The target is a cytoplasmic protein, or possibly one domain of it.

Target sequence: MNATREYCLSKRKATEDSPDGWNATCMRLNNKIFAIVNHEEGEKAAITLKCDPELALRLREEYPETIIPGYHMNKKHWNTVYIHKDVEQVQINKMIDWSYDLVLQSFSKKKQQELLY

Starting nanobody sequence: EVQLVESGGGVVQPGGSLRLSCAASGFTIDMYTTYWYRQAAGIERELIAAISPLDNTYYVDSVKGRFTISRDNSENTMYLQMNSLRAEDTGLYYCARGGNIILSGVSPSDMDSWGQGTLVTVSS

The two are predicted to dock like this:
């Protein structure tokens, strides 16, 4: 969990907050969530990430015990990934990058330029 | 429109090296499993290497340690670095895109897009 949280916070202008009652930490870019890190330990520790809808389905097919429809978020666009199962940290980091980039791209081009500088 | 265009084939002596490129358009290359196939004369296409969106790789035993699959996402291009080439590596090399994530055990009919092929000839 610590390496996954640290990688999220390494993303440019990333912030974290822990909403009351969620048992999770939200990672945000300009107040939009790009990751939700639950407070579970062991096999239940997980991160919820935005993903291209078609890729999200293919990842669930390849890793059916590890990558499941997103908890707390739109299940078409979000996956929940168990971080201590059959994916490696480098793969988790790549999925964090995809989520961050999708959220960045959801802003206007002017806002994107502001966020990158 | 999905397109795949191979380049980099040529004639090389045994022991030599080549790097093949597969330029993709109409899709983002790291969102699909992409494949290199090889076809020698009179033989069915053989899967030789694959790379998944999460960078899992597959190599057929005959090329392990000699060939390396990779991508450059900024160029939307997949590569096959071929070292220590042998006469039996001669053939047409195709890149392909699959709809499924499975890295091995797939057949050519599981691919939804193919390139035109680039010829590699290894001869003395």
């Amino acid at each position: 969990m610590n390496a996954t949280r640290e990688y999220c916070l390494s993303k440019r202008k990333a912030t974290e907050d822990s909403p009351d009652g969620w048992n999770a930490t939200c990672m945000r870019l300009n107040n939009k969530i790009f990751a939700i890190v639950n407070h579970e330990e062991g096999e239940k520790a997980a991160i919820t990430l935005k993903c291209d809808p078609e890729l999200a389905l293919r990842l669930r097919e390849e890793y059916p015990e590890t990558i499941i429809p997103g908890y707390h978020m739109n299940k078409k666009h979000w996956n929940t990934v168990y971080i201590h199962k059959d994916v490696e940290q480098v793969q988790i980091n790549k999925m964090i990058d995809w989520s961050y980039d999708l959220v960045l791209q959801s802003f206007s081009k002017k806002k994107q330029q502001e966020l990158l500088y | 429109e999905v397109q795949l265009v191979e380049s980099g084939g040529g004639v090389v002596q045994p022991g030599g090296s080549l790097r093949l490129s597969c330029a993709a358009s109409g899709f983002t290359i790291d969102m699909y499993t992409t494949y290199w196939y090889r076809q020698a004369a009179g033989i069915e296409r053989e899967l030789i290497a694959a790379i998944s969106p999460l960078d899992n790789t597959y190599y057929v035993d005959s090329v392990k340690g000699r060939f390396t699959i990779s991508r450059d996402n900024s160029e939307n291009t997949m590569y096959l670095q071929m070292n220590s080439l042998r006469a039996e590596d001669t053939g047409l090399y195709y890149c392909a895109r699959g709809g499924n994530i499975i890295l091995s055990g797939v057949s050519p009919s599981d691919m939804d897009s193919w390139g035109q092929g680039t010829l590699v000839t290894v001869s003395s």

All structures and binding outcomes here are computed predictions, not laboratory measurements.

## Trial 1: Position 54

In CDR2, the binder's L54 nestles among the target's L59, Y63, Q91, M95 and W98, with a backbone hydrogen bond to Q91. Does L to Y at position 54 improve predicted binding, or is it a liability?

Result: It is a severe liability, so the starting design remains the current lead. The variant has no reliable bound arrangement. This largely hydrophobic pocket may be too tight for tyrosine's long, rigid side chain.

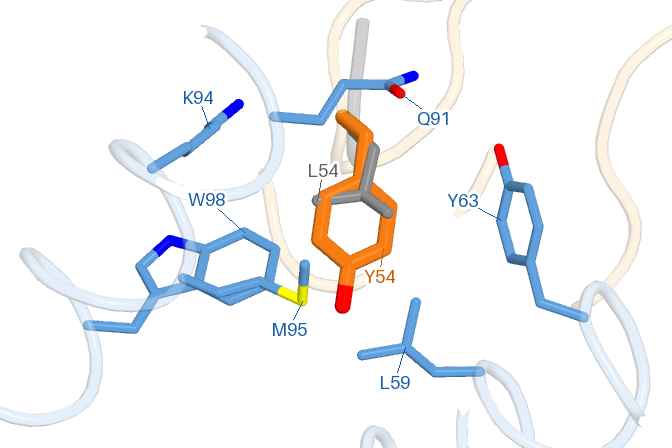
L to Y at position 54, overlaid on the earlier pose, with the old side chain gray, the new one orange, and target L59, Y63, M95 and W98 blue. These views use one predicted model apiece and draw its polar contacts as dashes; the description keeps to bonds found in a majority of the models.

## Trial 2: Position 28

The binder's T28, in CDR1, makes no lasting contact with the target. How is a variant with T to I at position 28 predicted to fare against the current lead?

Result: About equally, and the mutation is not kept. Binder D30 gains a salt bridge to target K94, but isoleucine itself finds no stable partner, which probably explains the indifference.

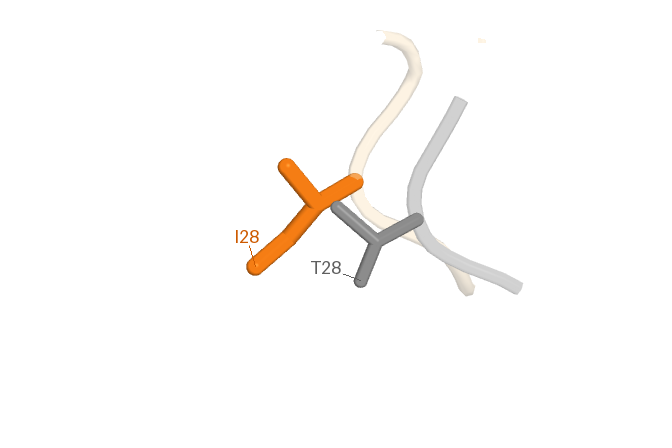
T to I at position 28, with no target residue near enough to draw.

## Trial 3: Positions 31 and 54

In CDR1, binder M31 rests against target D52 and makes a backbone hydrogen bond to R58, while binder L54 occupies its pocket. What do M to W at position 31 and L to I at position 54 do to predicted affinity?

Result: They reduce it sharply, and both are dropped. The binder cannot be placed with confidence. Tryptophan may be too large, or isoleucine's branch near the backbone may fit the pocket poorly.

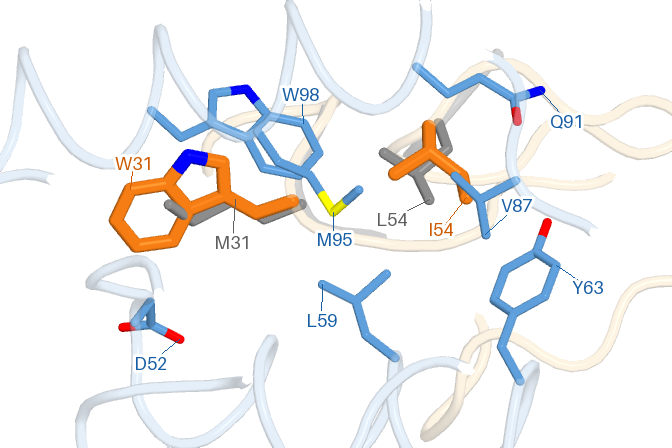
M to W at position 31 and L to I at position 54, with target D52, L59, Y63, M95 and W98.

## Trial 4: Position 101

The binder's I101, in CDR3, only grazes target R58. Say we introduce I to W at position 101: gain, loss, or no real change in predicted binding?

Result: A large loss, so isoleucine stays. No dependable complex emerges. Even a lightly touching position may lack room for a bulky indole ring.

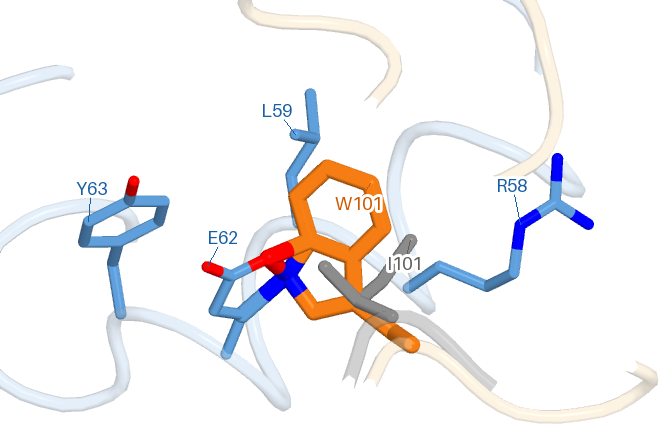
I to W at position 101, with target R58, L59, E62 and Y63.

## Trial 5: Position 31

Binder M31 lies against target D52, its backbone bonded to R58. Is predicted binding lower or higher after M to F at position 31?

Result: Much higher, and this variant becomes the current lead. Phenylalanine keeps both contacts and also reaches target L55 and W98. Elsewhere, binder D30 gains a salt bridge to target K94, and binder N56 a hydrogen bond to target E62. A flat, rigid ring likely covers the nonpolar patch better than flexible methionine does.

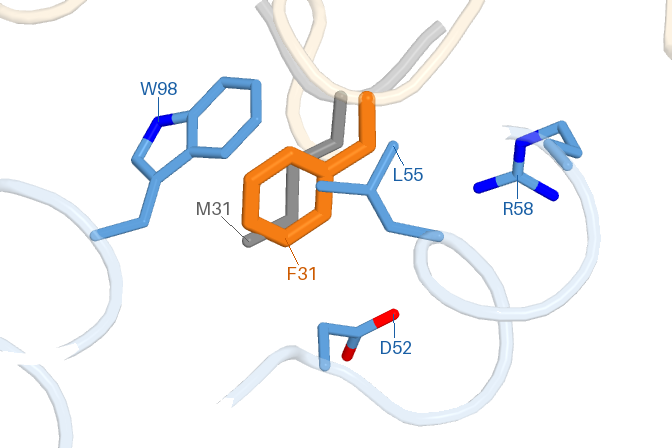
M to F at position 31, with target D52, L55, R58 and W98.

## Trial 6: Positions 32 and 54

Binder Y32 leans on target R58, and binder L54 sits in the pocket around target M95. Do Y to F at position 32 and L to Q at position 54 improve predicted binding, or are they a liability?

Result: They are a major liability, and neither is kept. The binder's placement becomes uncertain. Burying a polar amide among hydrophobic residues is a plausible cause, though losing the tyrosine hydroxyl could also matter.

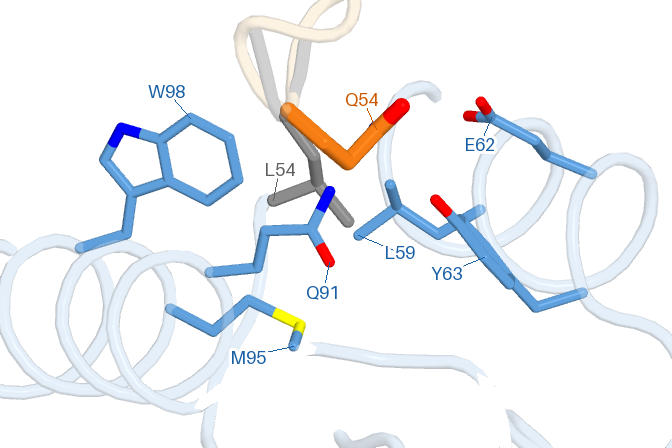
L to Q at position 54, overlaid on the earlier pose, with target L59, Y63, Q91, M95 and W98.

## Trial 7: Position 100

In CDR3, the binder's N100 has no consistent partner on the target. How is N to S at position 100 expected to fare compared with the current lead?

Result: About the same, so asparagine stays. Serine does not engage the target either, and exchanging small polar residues here seems to matter little.

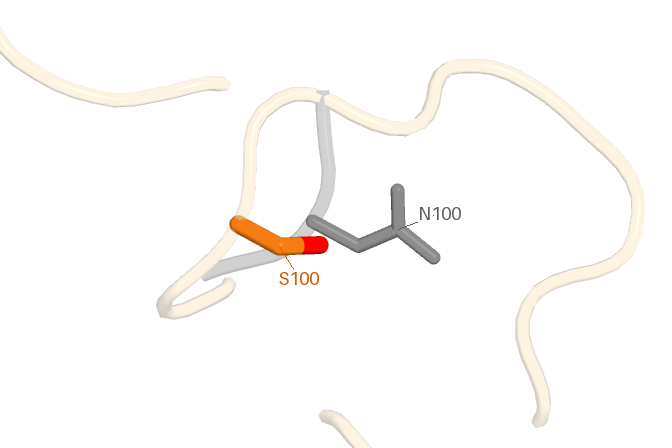
N to S at position 100, with no target residue close enough to show.

## Trial 8: Positions 53 and 56

Binder P53 touches target L55 and makes a backbone hydrogen bond to K94. Binder N56 hydrogen-bonds to target E62, Y63 and Q91. What do P to L at position 53 and N to R at position 56 do to predicted affinity?

Result: They reduce it, and the current lead stands. Leucine contacts target L55, R58 and L59, with its backbone bond now going to Y63. Arginine lies against target Y63 and forms a salt bridge with D86, but asparagine's hydrogen bonds are gone. The new contacts apparently cannot repay the loss of that network, of proline's rigidity, or of both.

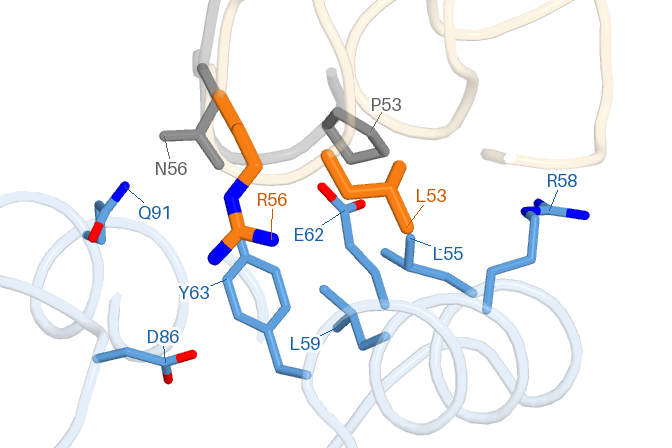
P to L at position 53 and N to R at position 56, with target L55, R58, Y63 and D86.

## Trial 9: Positions 53 and 99

Binder P53 sits against target L55, while binder G99, in CDR3, just brushes target R58. Say we introduce P to K at position 53 and G to V at position 99: gain, loss, or no real change in predicted binding?

Result: A large loss, and both are discarded. There is no trustworthy complex to inspect. Lysine could bring an unwelcome positive charge near target R58, or valine could distort a loop that needs glycine's flexibility.

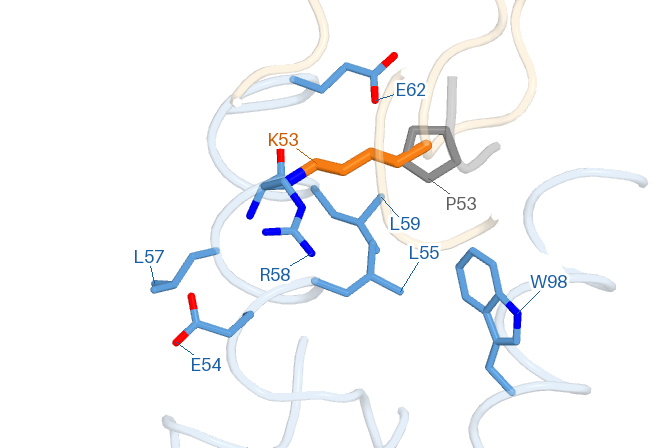
P to K at position 53, overlaid on the earlier pose, with target L55, R58, L59 and E62.

## Trial 10: Positions 31 and 99

Binder F31 covers target D52, L55 and W98, and binder G99 skims target R58. Is predicted binding lower or higher after F to M at position 31 and G to R at position 99?

Result: Far lower, so neither is kept. The binder finds no convincing position. Methionine gives up the ring favored in trial 5, yet the starting design docks with it, so arginine may add harm through crowding or repulsion near target R58.

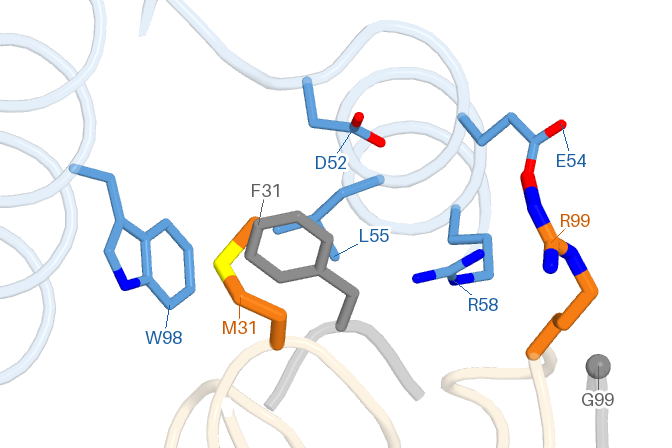
F to M at position 31 and G to R at position 99, with target D52, L55, R58 and W98.

## Trial 11: Position 101

In the current lead, binder I101 presses against target R58 and E62. Does I to A at position 101 improve predicted binding, or is it a liability?

Result: It improves predicted binding, and A101 joins F31 in the current lead. Alanine keeps only the contact with target E62. A methyl group probably fits beside this charged helix more easily than a larger hydrophobic group, so touching more residues is not always better.

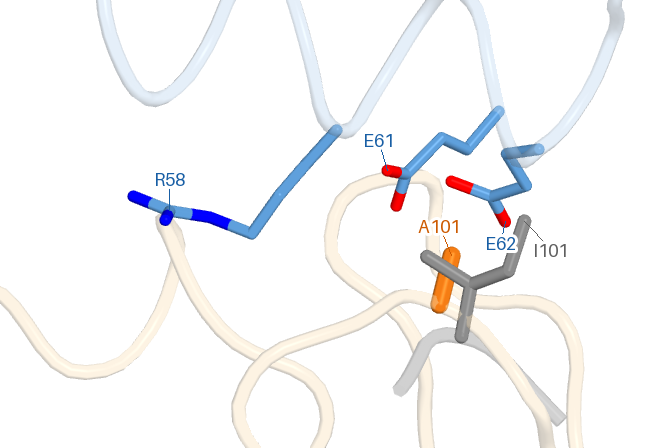
I to A at position 101, with target R58, E61 and E62.

## Trial 12: Positions 31 and 52

Binder F31 spans target D52, L55 and W98, while binder S52 hydrogen-bonds to target E62. How is a variant with F to G at position 31 and S to E at position 52 predicted to fare against the current lead?

Result: Far worse, and it is set aside. No reliable docking remains. Glycine removes the aromatic packing, and glutamate puts a negative charge near target E62; either could be responsible.

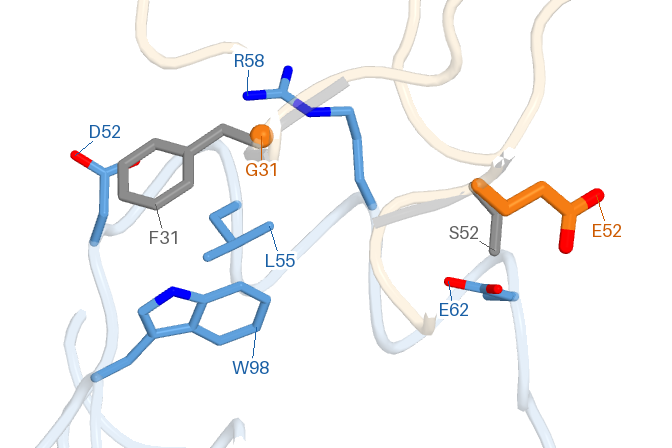
F to G at position 31 and S to E at position 52, overlaid on the earlier pose, with target D52, L55, E62 and W98.

## Trial 13: Positions 31 and 100

Binder F31 packs against target D52, L55 and W98, and binder N100 now lightly touches target E61. What do F to Y at position 31 and N to S at position 100 do to predicted affinity?

Result: They raise it, and both enter the current lead. Tyrosine preserves the packing and the backbone bond to target R58, while serine only grazes E61, so the contacts do not explain the gain. Serine's neutrality in trial 7 points toward tyrosine, but that comparison predates A101 and cannot settle the credit.

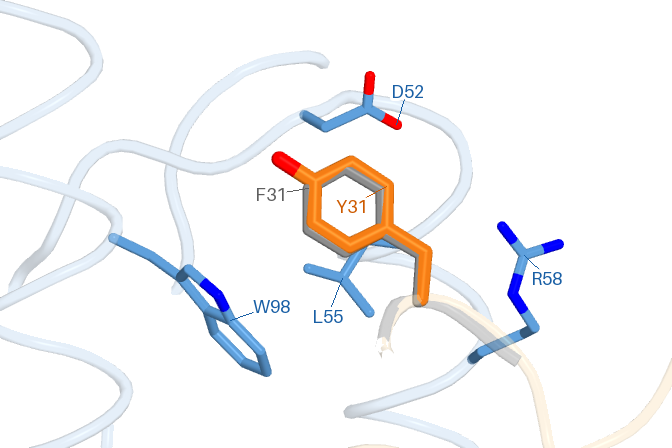
F to Y at position 31, with target D52, L55, R58 and W98.

## Trial 14: Position 101

Binder A101 now fits against target E61 and E62, with a backbone hydrogen bond to E61. Say we introduce A to I at position 101: gain, loss, or no real change in predicted binding?

Result: A loss, so alanine stays. Isoleucine adds contact with target R58 but loses the backbone bond, and binder L54 loses a contact with target E62. In keeping with trial 11, bulk here seems to hold the loop away from the helix.

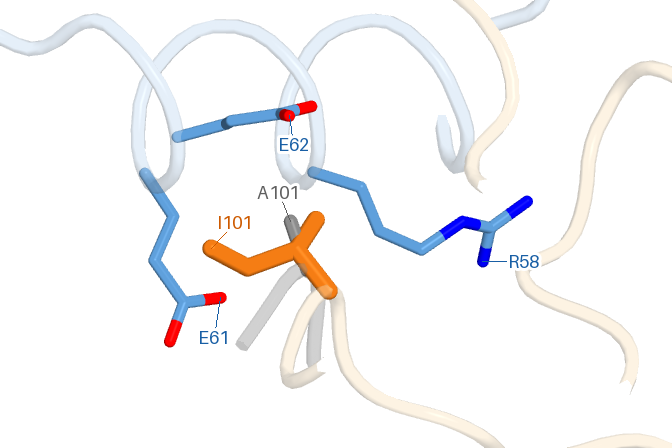
A to I at position 101, with target R58, E61 and E62.

## Trial 15: Position 53

Binder P53 still meets target L55, its backbone bonded to K94. Is predicted binding lower or higher after P to E at position 53?

Result: Lower, and proline is retained. Glutamate keeps both contacts and adds a salt bridge to target R58, but it also lies near the negative E62. Binder S52, L54 and N56 all lose their contacts with that residue, suggesting that repulsion costs more than the salt bridge earns.

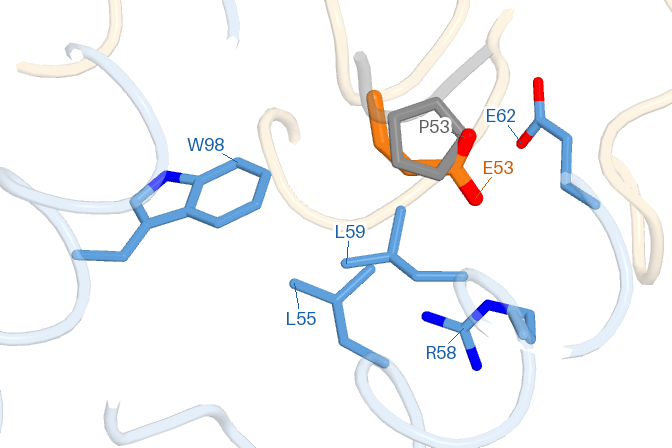
P to E at position 53, with target L55, R58 and E62.

## Trial 16: Position 100

Binder S100 makes only glancing contact with target E61. Does S to T at position 100 improve predicted binding, or is it a liability?

Result: Neither; it is about neutral, and serine stays. Threonine merely brushes target R58 and E61, probably too lightly for its extra methyl group to count.

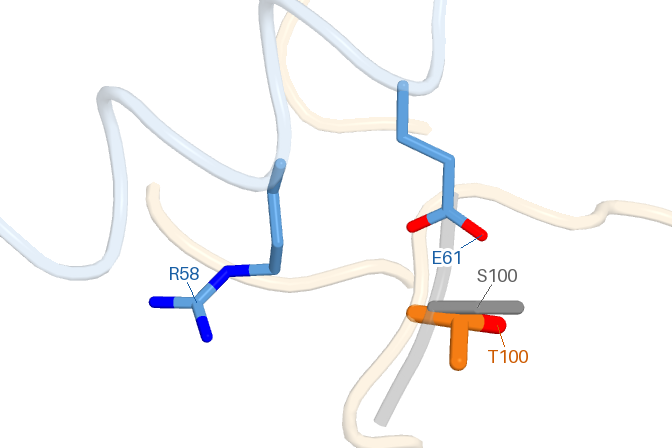
S to T at position 100, with target R58 and E61.

## What the predictions favor

The best design comes from trial 13 and is predicted to bind far better than the start. It carries M to Y at position 31, N to S at position 100 and I to A at position 101.

Final sequence: EVQLVESGGGVVQPGGSLRLSCAASGFTIDYYTTYWYRQAAGIERELIAAISPLDNTYYVDSVKGRFTISRDNSENTMYLQMNSLRAEDTGLYYCARGGSAILSGVSPSDMDSWGQGTLVTVSS

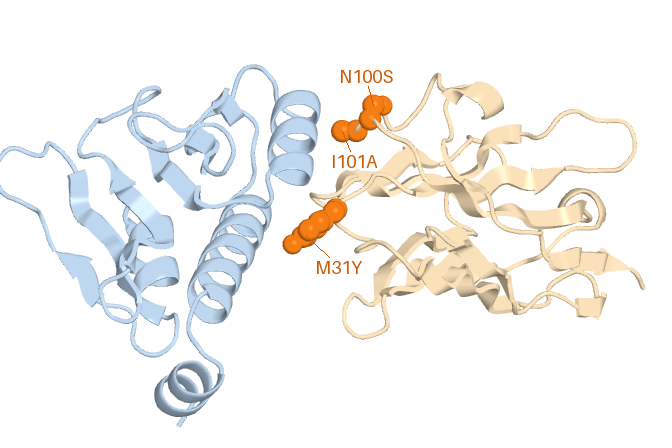
The final complex, with the target pale blue, the binder pale orange, and side chains that differ from the start as orange spheres.

The predictions favor a binder anchored at positions 31 and 54. Position 31 suits tyrosine or phenylalanine, lying over target D52, L55 and W98. Position 54 suits leucine in the neighboring hydrophobic pocket. Every variant replacing it fares far worse, although only tyrosine is tested alone.

Around these anchors, the favored design keeps short polar side chains: binder S52 and N56 hydrogen-bond to target E62, and binder D30 and D55 pair with target K94. It also retains Y32 against target R58, and proline at position 53. In CDR3, small alanine is preferred at position 101, while positions 100 and, in CDR1, 28 tolerate the changes tried.

The predictions argue against bulk at position 101 and negative charge near target E62. Less certainly, since those mutations come in pairs, they also discourage replacing binder G99 or trading N56's hydrogen bonds for a salt bridge.